User: The target is a CCL2-like lectin domain-containing protein from Crepidotus variabilis: MSKPTAGRYVIYSRVLSSTGQKLSLTYSGNQNEGLTITPLANTPKQMWVIKDSSSTTSYISPYTSSGDEVGWGAGPVVLPPGGYVWTLRGGDWGYTIQDGAKTAYWSVGNAAVNTKVSIGKDNGTLSRWIFEKA
The starting minibinder is: QRELSPEEYFALSKTQPSSDEEARKLFDAHIEAIKTEKDDLNVPLNAARRLIFIYRDRPESGRVKSILTELLKEKIEERRRQ

A model of the two together, with the target as the first chain:
Amino acid sequence: MSKPTAGRYVIYSRVLSSTGQKLSLTYSGNQNEGLTITPLANTPKQMWVIKDSSSTTSYISPYTSSGDEVGWGAGPVVLPPGGYVWTLRGGDWGYTIQDGAKTAYWSVGNAAVNTKVSIGKDNGTLSRWIFEKA
Amino acid sequence: QRELSPEEYFALSKTQPSSDEEARKLFDAHIEAIKTEKDDLNVPLNAARRLIFIYRDRPESGRVKSILTELLKEKIEERRRQ
């Protein structure tokens, strides 16, 4: 159950939208806004750079601002670099993304366009992510 | 022990646990992570930063800071000896 290798990815929910669309993790470009899921279109705002911190933890940076890091706000949020790391673990339904202390999971409340990503209890397949090299 | 940026303060202000029980669970989990993490010093630093913020307005704030200061000091010393 190794983490994804360092590199550039699109990251989308295990769960498709009601119309069958892959819903990809998206950075609006505004640090005051949390991350959302939007239909996968391989735009720069849907691309993420994964960098190693340890064998089980990684930094996650938006491709459009690769010097910044995703940290833990109301949900995942892009911040200036601060050493924010995430535990990425592969499993049967895809990857889980947890804080370094493994206390909470990135998830969505439902698989709908523009749903905000939250960090909380394991919500089954709604807390599972597919990492595809981009 | 660096100061938090305005962006970090704003982000952290959104992470408050909803109950004392949730706060205690987060405390226990984060303390365990600090004590047991051997590979990535970012893990204990991230955990400590979050706990200090979560407890900043609670009666336990001073005790929590004291506990975290001692634990982080031990972790930094362990790393330097490697």
Where do they meet?

Advisor: Mostly on target loops, with some strand residues. The binder's helix 1 lies against target L79, P80 and Y84, and helix 2 touches target A101. Binder D40 and N42 hydrogen-bond to the target's S53/T57/Y59 patch, while binder N46, R49 and R50 bond to the backbone of target G83, G82 and W72, respectively. Every structure and binding effect here is computed, not measured. Each mutant is compared with the template, the best binder so far.

User: What does A11Q do?

Advisor: Predicted binding is essentially unchanged. In helix 1, alanine rests on target L79, whereas the longer glutamine reaches target G73 and V77. One contact seems to compensate for the other, and the template keeps A11.

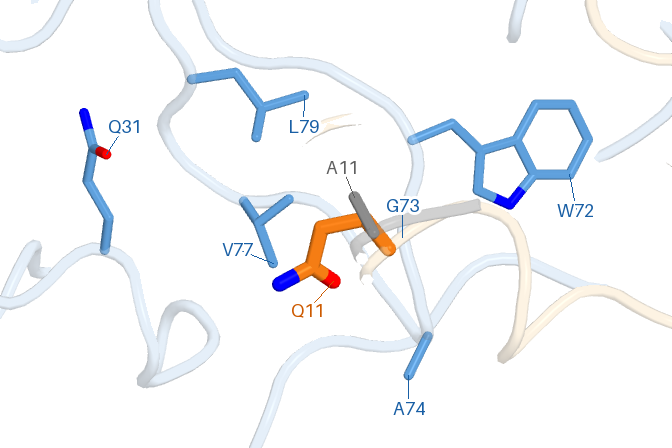
A11Q beside target G73, V77 and L79, with the old side chain in gray, the new in orange and target residues in blue. Throughout, dashed lines are the polar contacts of just the one model drawn; the text counts only contacts that most of the models share.

User: And N42Y/N46Q, in helix 3?

Advisor: This mutant is predicted to bind far worse, with no reliable pose. In the template, N42 hydrogen-bonds to target S53 and Y59 and sits against target G83 and V85, while N46 bonds to the G83 backbone. Larger side chains probably cannot reproduce this close polar fit, though the two effects cannot be separated.

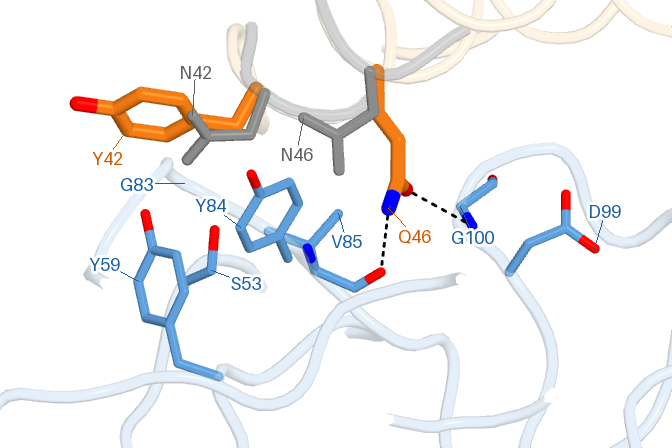
N42Y/N46Q with target S53, Y59, G83 and V85.

User: How does R2K/H30N fare?

Advisor: Predicted affinity increases, and this becomes the template. R2, in the N-terminal loop, grazes target G82 and Y84, while lysine finds no lasting partner. In helix 2, H30 brushes target T103, and asparagine brushes both A101 and T103. Binder E7 also loses target P80, and binder E8 loses target Y84. These contacts do not explain the gain, and neither mutation can be credited alone.

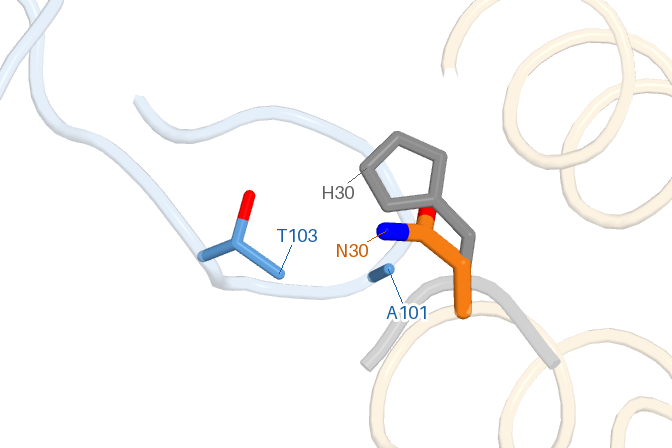
H30N near target A101 and T103.

User: What about Q1K/N30M?

Advisor: The pair is predicted to be neutral and is not kept. Q1 has no stable contact, and lysine only skims target N32. Methionine turns the light touch at position 30 into packing on target T103. Binder Y9 and S13 also gain contacts, while binder D40 stops packing against target S53, so gains and losses may cancel.

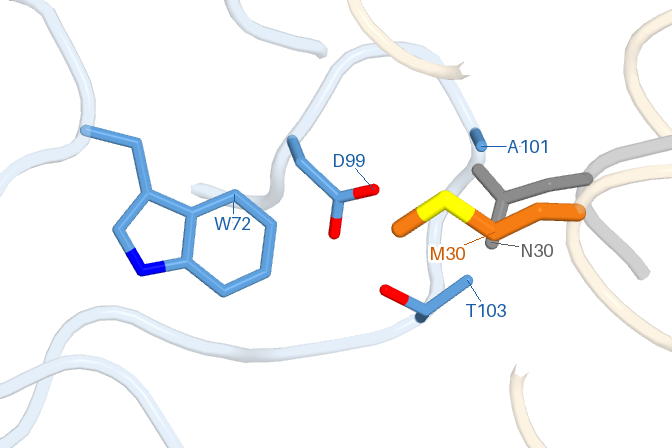
N30M with target A101 and T103.

User: What happens with L12R/S13Y?

Advisor: Predicted binding stays about the same, so the template stands. At the end of helix 1, L12 makes a backbone-to-backbone hydrogen bond with target A74. Arginine loses it, but tyrosine, replacing a serine that hardly touches the target, takes over the bond and packs on A74. Binder F10 also meets target W72. Moving the bond along by one residue may preserve the fit.

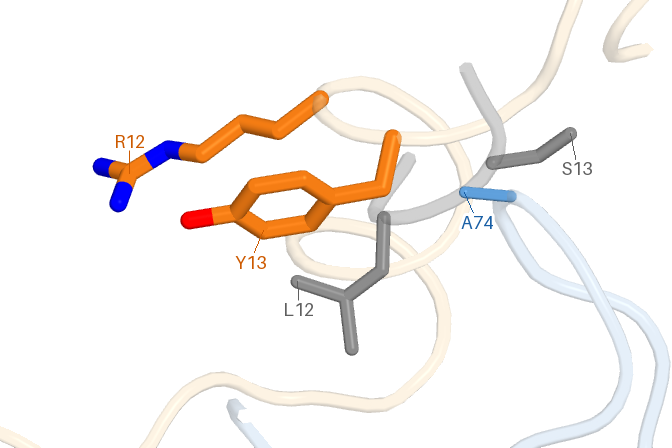
L12R/S13Y near target A74, with the old binder laid onto the new pose.

User: And D39G/R49E?

Advisor: This is predicted to destabilize the complex severely, leaving no trustworthy pose. D39, in the loop before helix 3, only grazes target S54 and S55, but R49 bonds to the backbone of target G82 and lies against target Y84. Glutamate cannot donate a hydrogen bond to a carbonyl as arginine can. That is a plausible cause, although glycine could also loosen the loop carrying binder D40.

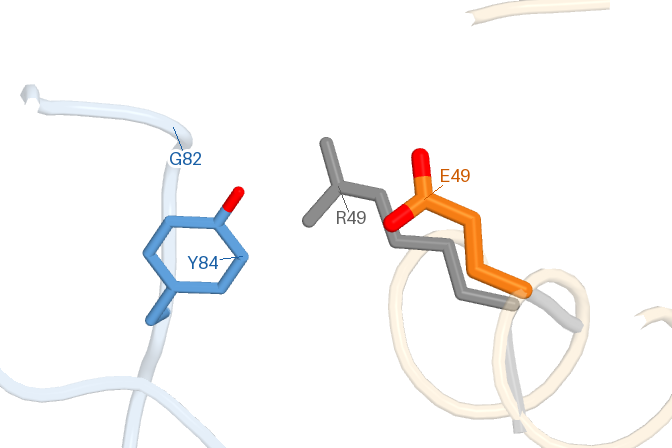
R49E laid onto the earlier pose, with target G82 and Y84.

User: Does K14A change anything?

Advisor: It is predicted to be neutral. This loop lysine rests on target A74, which alanine only just reaches. The long, charged side chain seems to add little here, but with no gain from removing it, K14 stays.

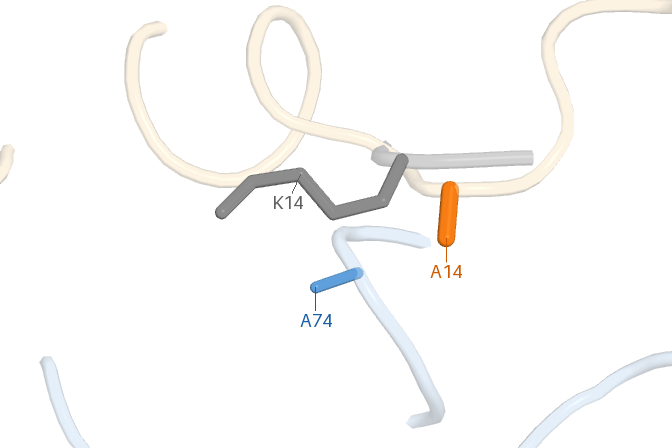
K14A beside target A74.

User: How about K2T/R49Y?

Advisor: Predicted affinity decreases. Neither lysine nor threonine at position 2 holds on to the target. Tyrosine at 49 gives up both the bond to target G82 and the packing on target Y84, perhaps because a rigid ring lacks arginine's reach. The lost contacts point to position 49, though the mutation is not isolated.

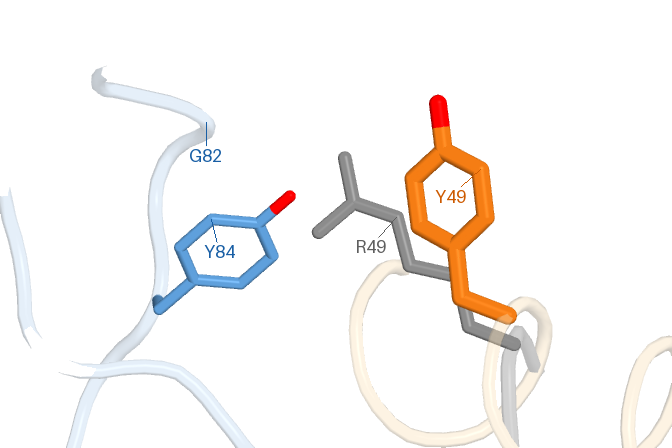
R49Y with target G82 and Y84.

User: What does P6L do?

Advisor: The mutant is predicted to bind better and becomes the template. Neither residue at this helix 1 position makes steady contact with the target. Instead, the binder's N-terminus settles in: Q1 against target P81, E3 against target G82, and L4 against target L79. Removing proline's backbone constraint may let the preceding loop lie along this largely nonpolar surface.

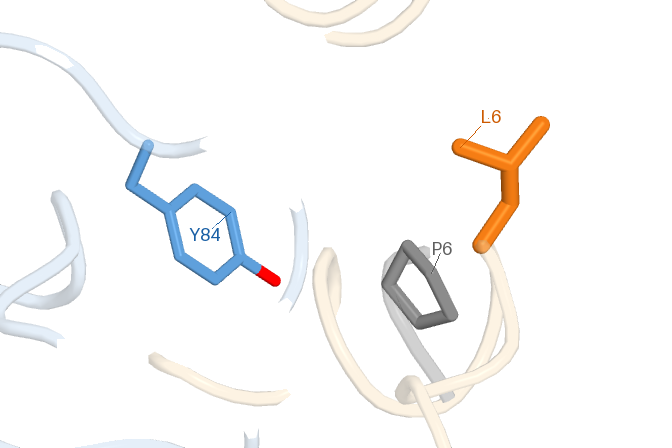
P6L near target Y84.

User: And E3A?

Advisor: Predicted binding is unchanged overall, and E3 stays. Glutamate lies against target G82, whereas alanine only brushes target P81, and binder Q1 picks up target P80. The loop appears able to rearrange without needing that negative charge.

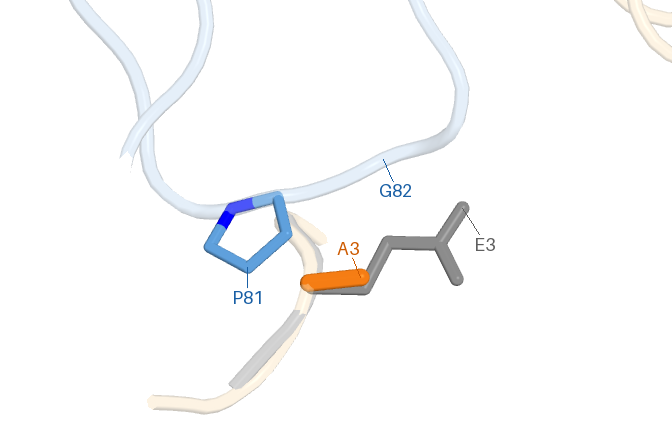
E3A with target P81 and G82.

User: What is the effect of T15I?

Advisor: It is predicted to be deleterious. In the loop after helix 1, threonine lightly touches target A74, and isoleucine makes no lasting contact. So small a loss hardly explains the outcome, though a hydrophobic side chain may suit this loop less well.

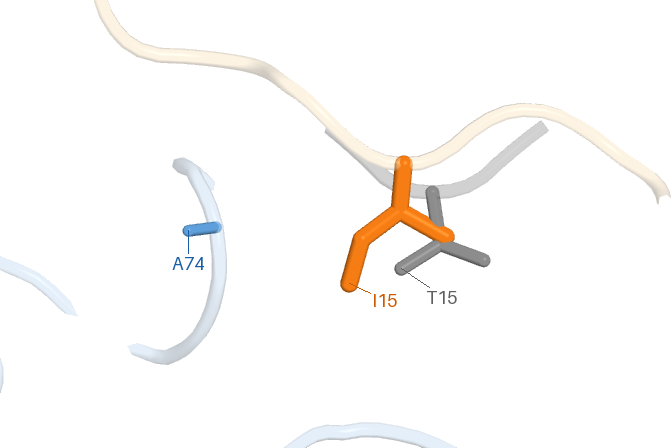
T15I near target A74.

User: What about L26M/D40S?

Advisor: Predicted binding is greatly reduced, and the pose becomes uncertain. L26, in helix 2, packs against target T103. The loop residue D40 hydrogen-bonds to target S53 and T57 and sits against S53 and S54. Its carboxylate suits these hydroxyl-bearing residues, and serine is shorter and uncharged. D40S is the likelier cause, but L26M could contribute.

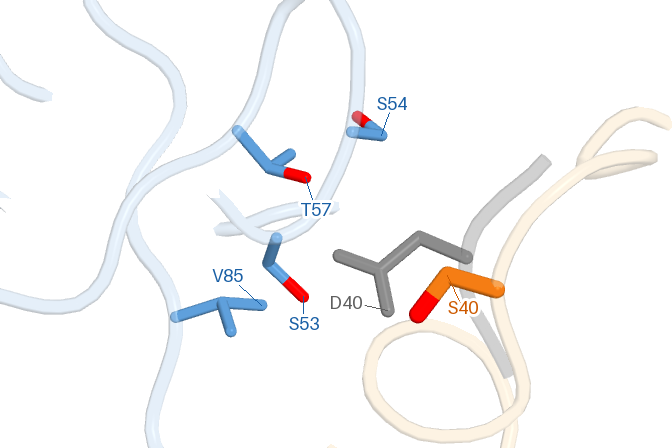
D40S laid onto the earlier pose, with target S53, S54 and T57.

User: How does A29S fare?

Advisor: It is predicted to bind worse. Alanine in helix 2 skims target A101 and T103, while serine skims only T103. The contacts offer little explanation. Serine's lower helix propensity, or a hydroxyl left without a partner, may be responsible.

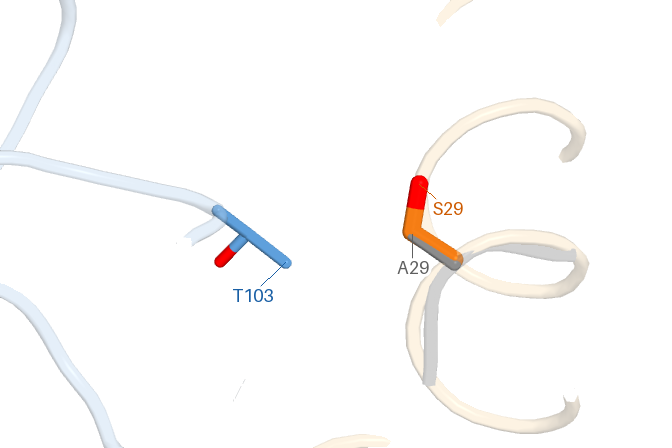
A29S beside target T103.

User: And D40N/N42Q?

Advisor: Predicted affinity falls sharply, and no dependable pose emerges. Both template residues bond to target S53, with D40 also holding target T57 and N42 holding target Y59. One mutation removes a charge and the other adds a methylene. Conservative as they look, together they seem to upset a network that depends on charge, length or both.

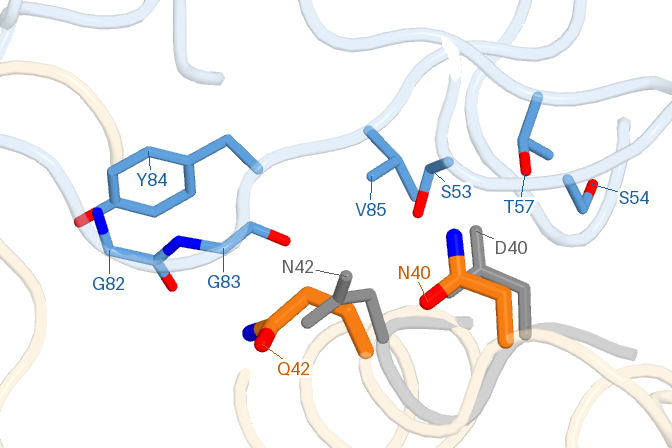
D40N/N42Q laid onto the earlier pose, with target S53, T57, G83 and V85.

User: What does D40T do by itself?

Advisor: It is predicted to destabilize the complex greatly, again without a reliable pose. Here the loss can be assigned to position 40. Threonine is branched and neutral, and presumably cannot replace aspartate's bonds to target S53 and T57. A need for the carboxylate would also fit the mutants carrying serine or asparagine.

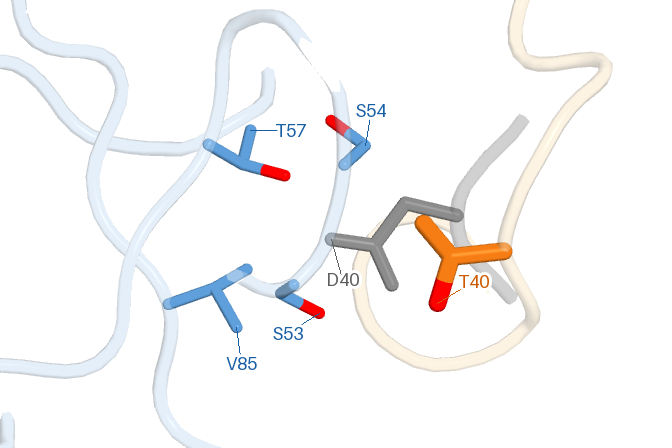
D40T laid onto the earlier pose, with target S53, S54 and T57.

User: What happens with L4F/R50D?

Advisor: The pair is predicted to be strongly deleterious. L4 nestles against target L79 and P80, but phenylalanine stays clear of the target. R50, in helix 3, lies on target W72, which the short aspartate scarcely reaches. Binder Q1 and E3 lose their contacts too, and binder Y9 loses its bond to the W72 backbone. An aromatic ring generally suits arginine better than a carboxylate, but either mutation could drive the loss.

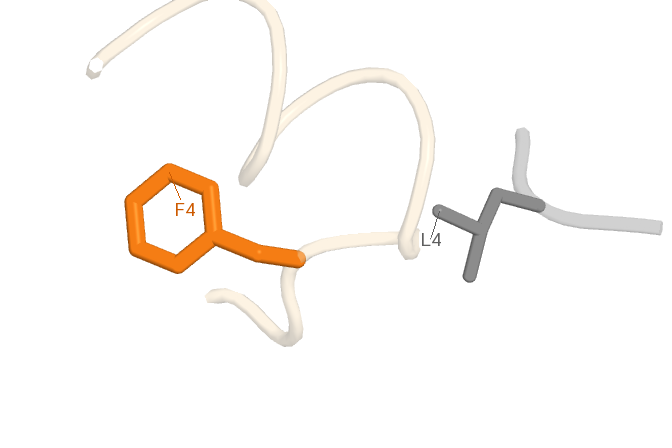
L4F, with the old binder laid onto the new pose and no target residue close enough to be drawn.

User: And L12W?

Advisor: Predicted binding is much worse. In this template, leucine packs against target N32 and L79 and keeps its backbone bond to target A74. Tryptophan loses these interactions and rests on target G73 and A74 instead. The pose shifts, and binder Q1, E3 and L4 lose their hold on target P81, G82 and L79. The bulky ring probably does not fit leucine's space.

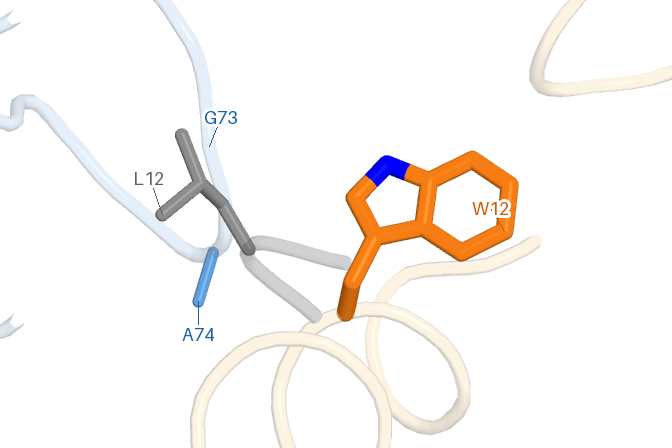
L12W near target G73 and A74, with the old binder laid onto the new pose.

User: How about L12R/N42P?

Advisor: Predicted affinity decreases. Arginine retains the backbone bond to target A74 and the packing on target L79, but not the contact with target N32. Proline keeps only target V85, giving up the bonds to target S53 and Y59, while binder D40 gains a bond to target S54. L12R is tolerated alongside S13Y on an earlier template, so N42P is the likelier cause, though it is not isolated.

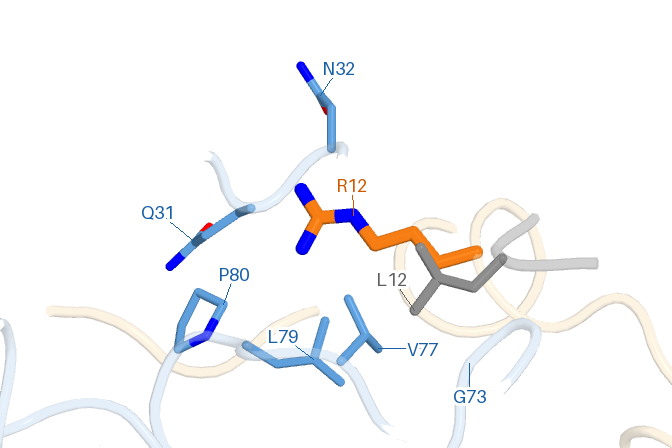
L12R with target N32 and L79.

User: Which design comes out best overall?

Advisor: The one carrying R2K/P6L/H30N, which is predicted to bind far better than the starting binder and has a confidently modelled interface: QKELSLEEYFALSKTQPSSDEEARKLFDANIEAIKTEKDDLNVPLNAARRLIFIYRDRPESGRVKSILTELLKEKIEERRRQ

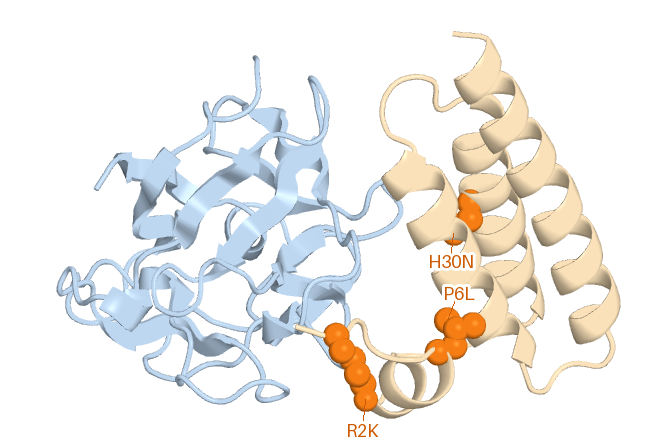
The final complex, with the target in pale blue, the binder in pale orange and side chains that differ from the start as orange spheres.

User: So what does this target want from a binder?

Advisor: The predictions favor short polar side chains at the target's S53/T57/Y59 patch. Aspartate at binder position 40 has the clearest support, and asparagine at 42 is supported by paired mutations. Along helix 3, they favor N46 bonding to the backbone of target G83 and V85, R49 reaching target G82 and Y84, and R50 lying on target W72, again on evidence from pairs.

Around target L79 and P80, they favor moderately sized hydrophobic residues, binder L4 and L12, with leucine rather than proline at position 6 apparently helping the N-terminus settle. Binder Y9 adds contacts with target W72, L79 and Y84, while binder L26 and A33 cover target T103 and A101. Binder positions 3, 11 and 14 tolerate the substitutions tried.

The predictions argue against replacing binder D40, changing the size of the two asparagines in helix 3, or making R49 or R50 acidic. They also disfavor tryptophan at 12, isoleucine at 15 and serine at 29.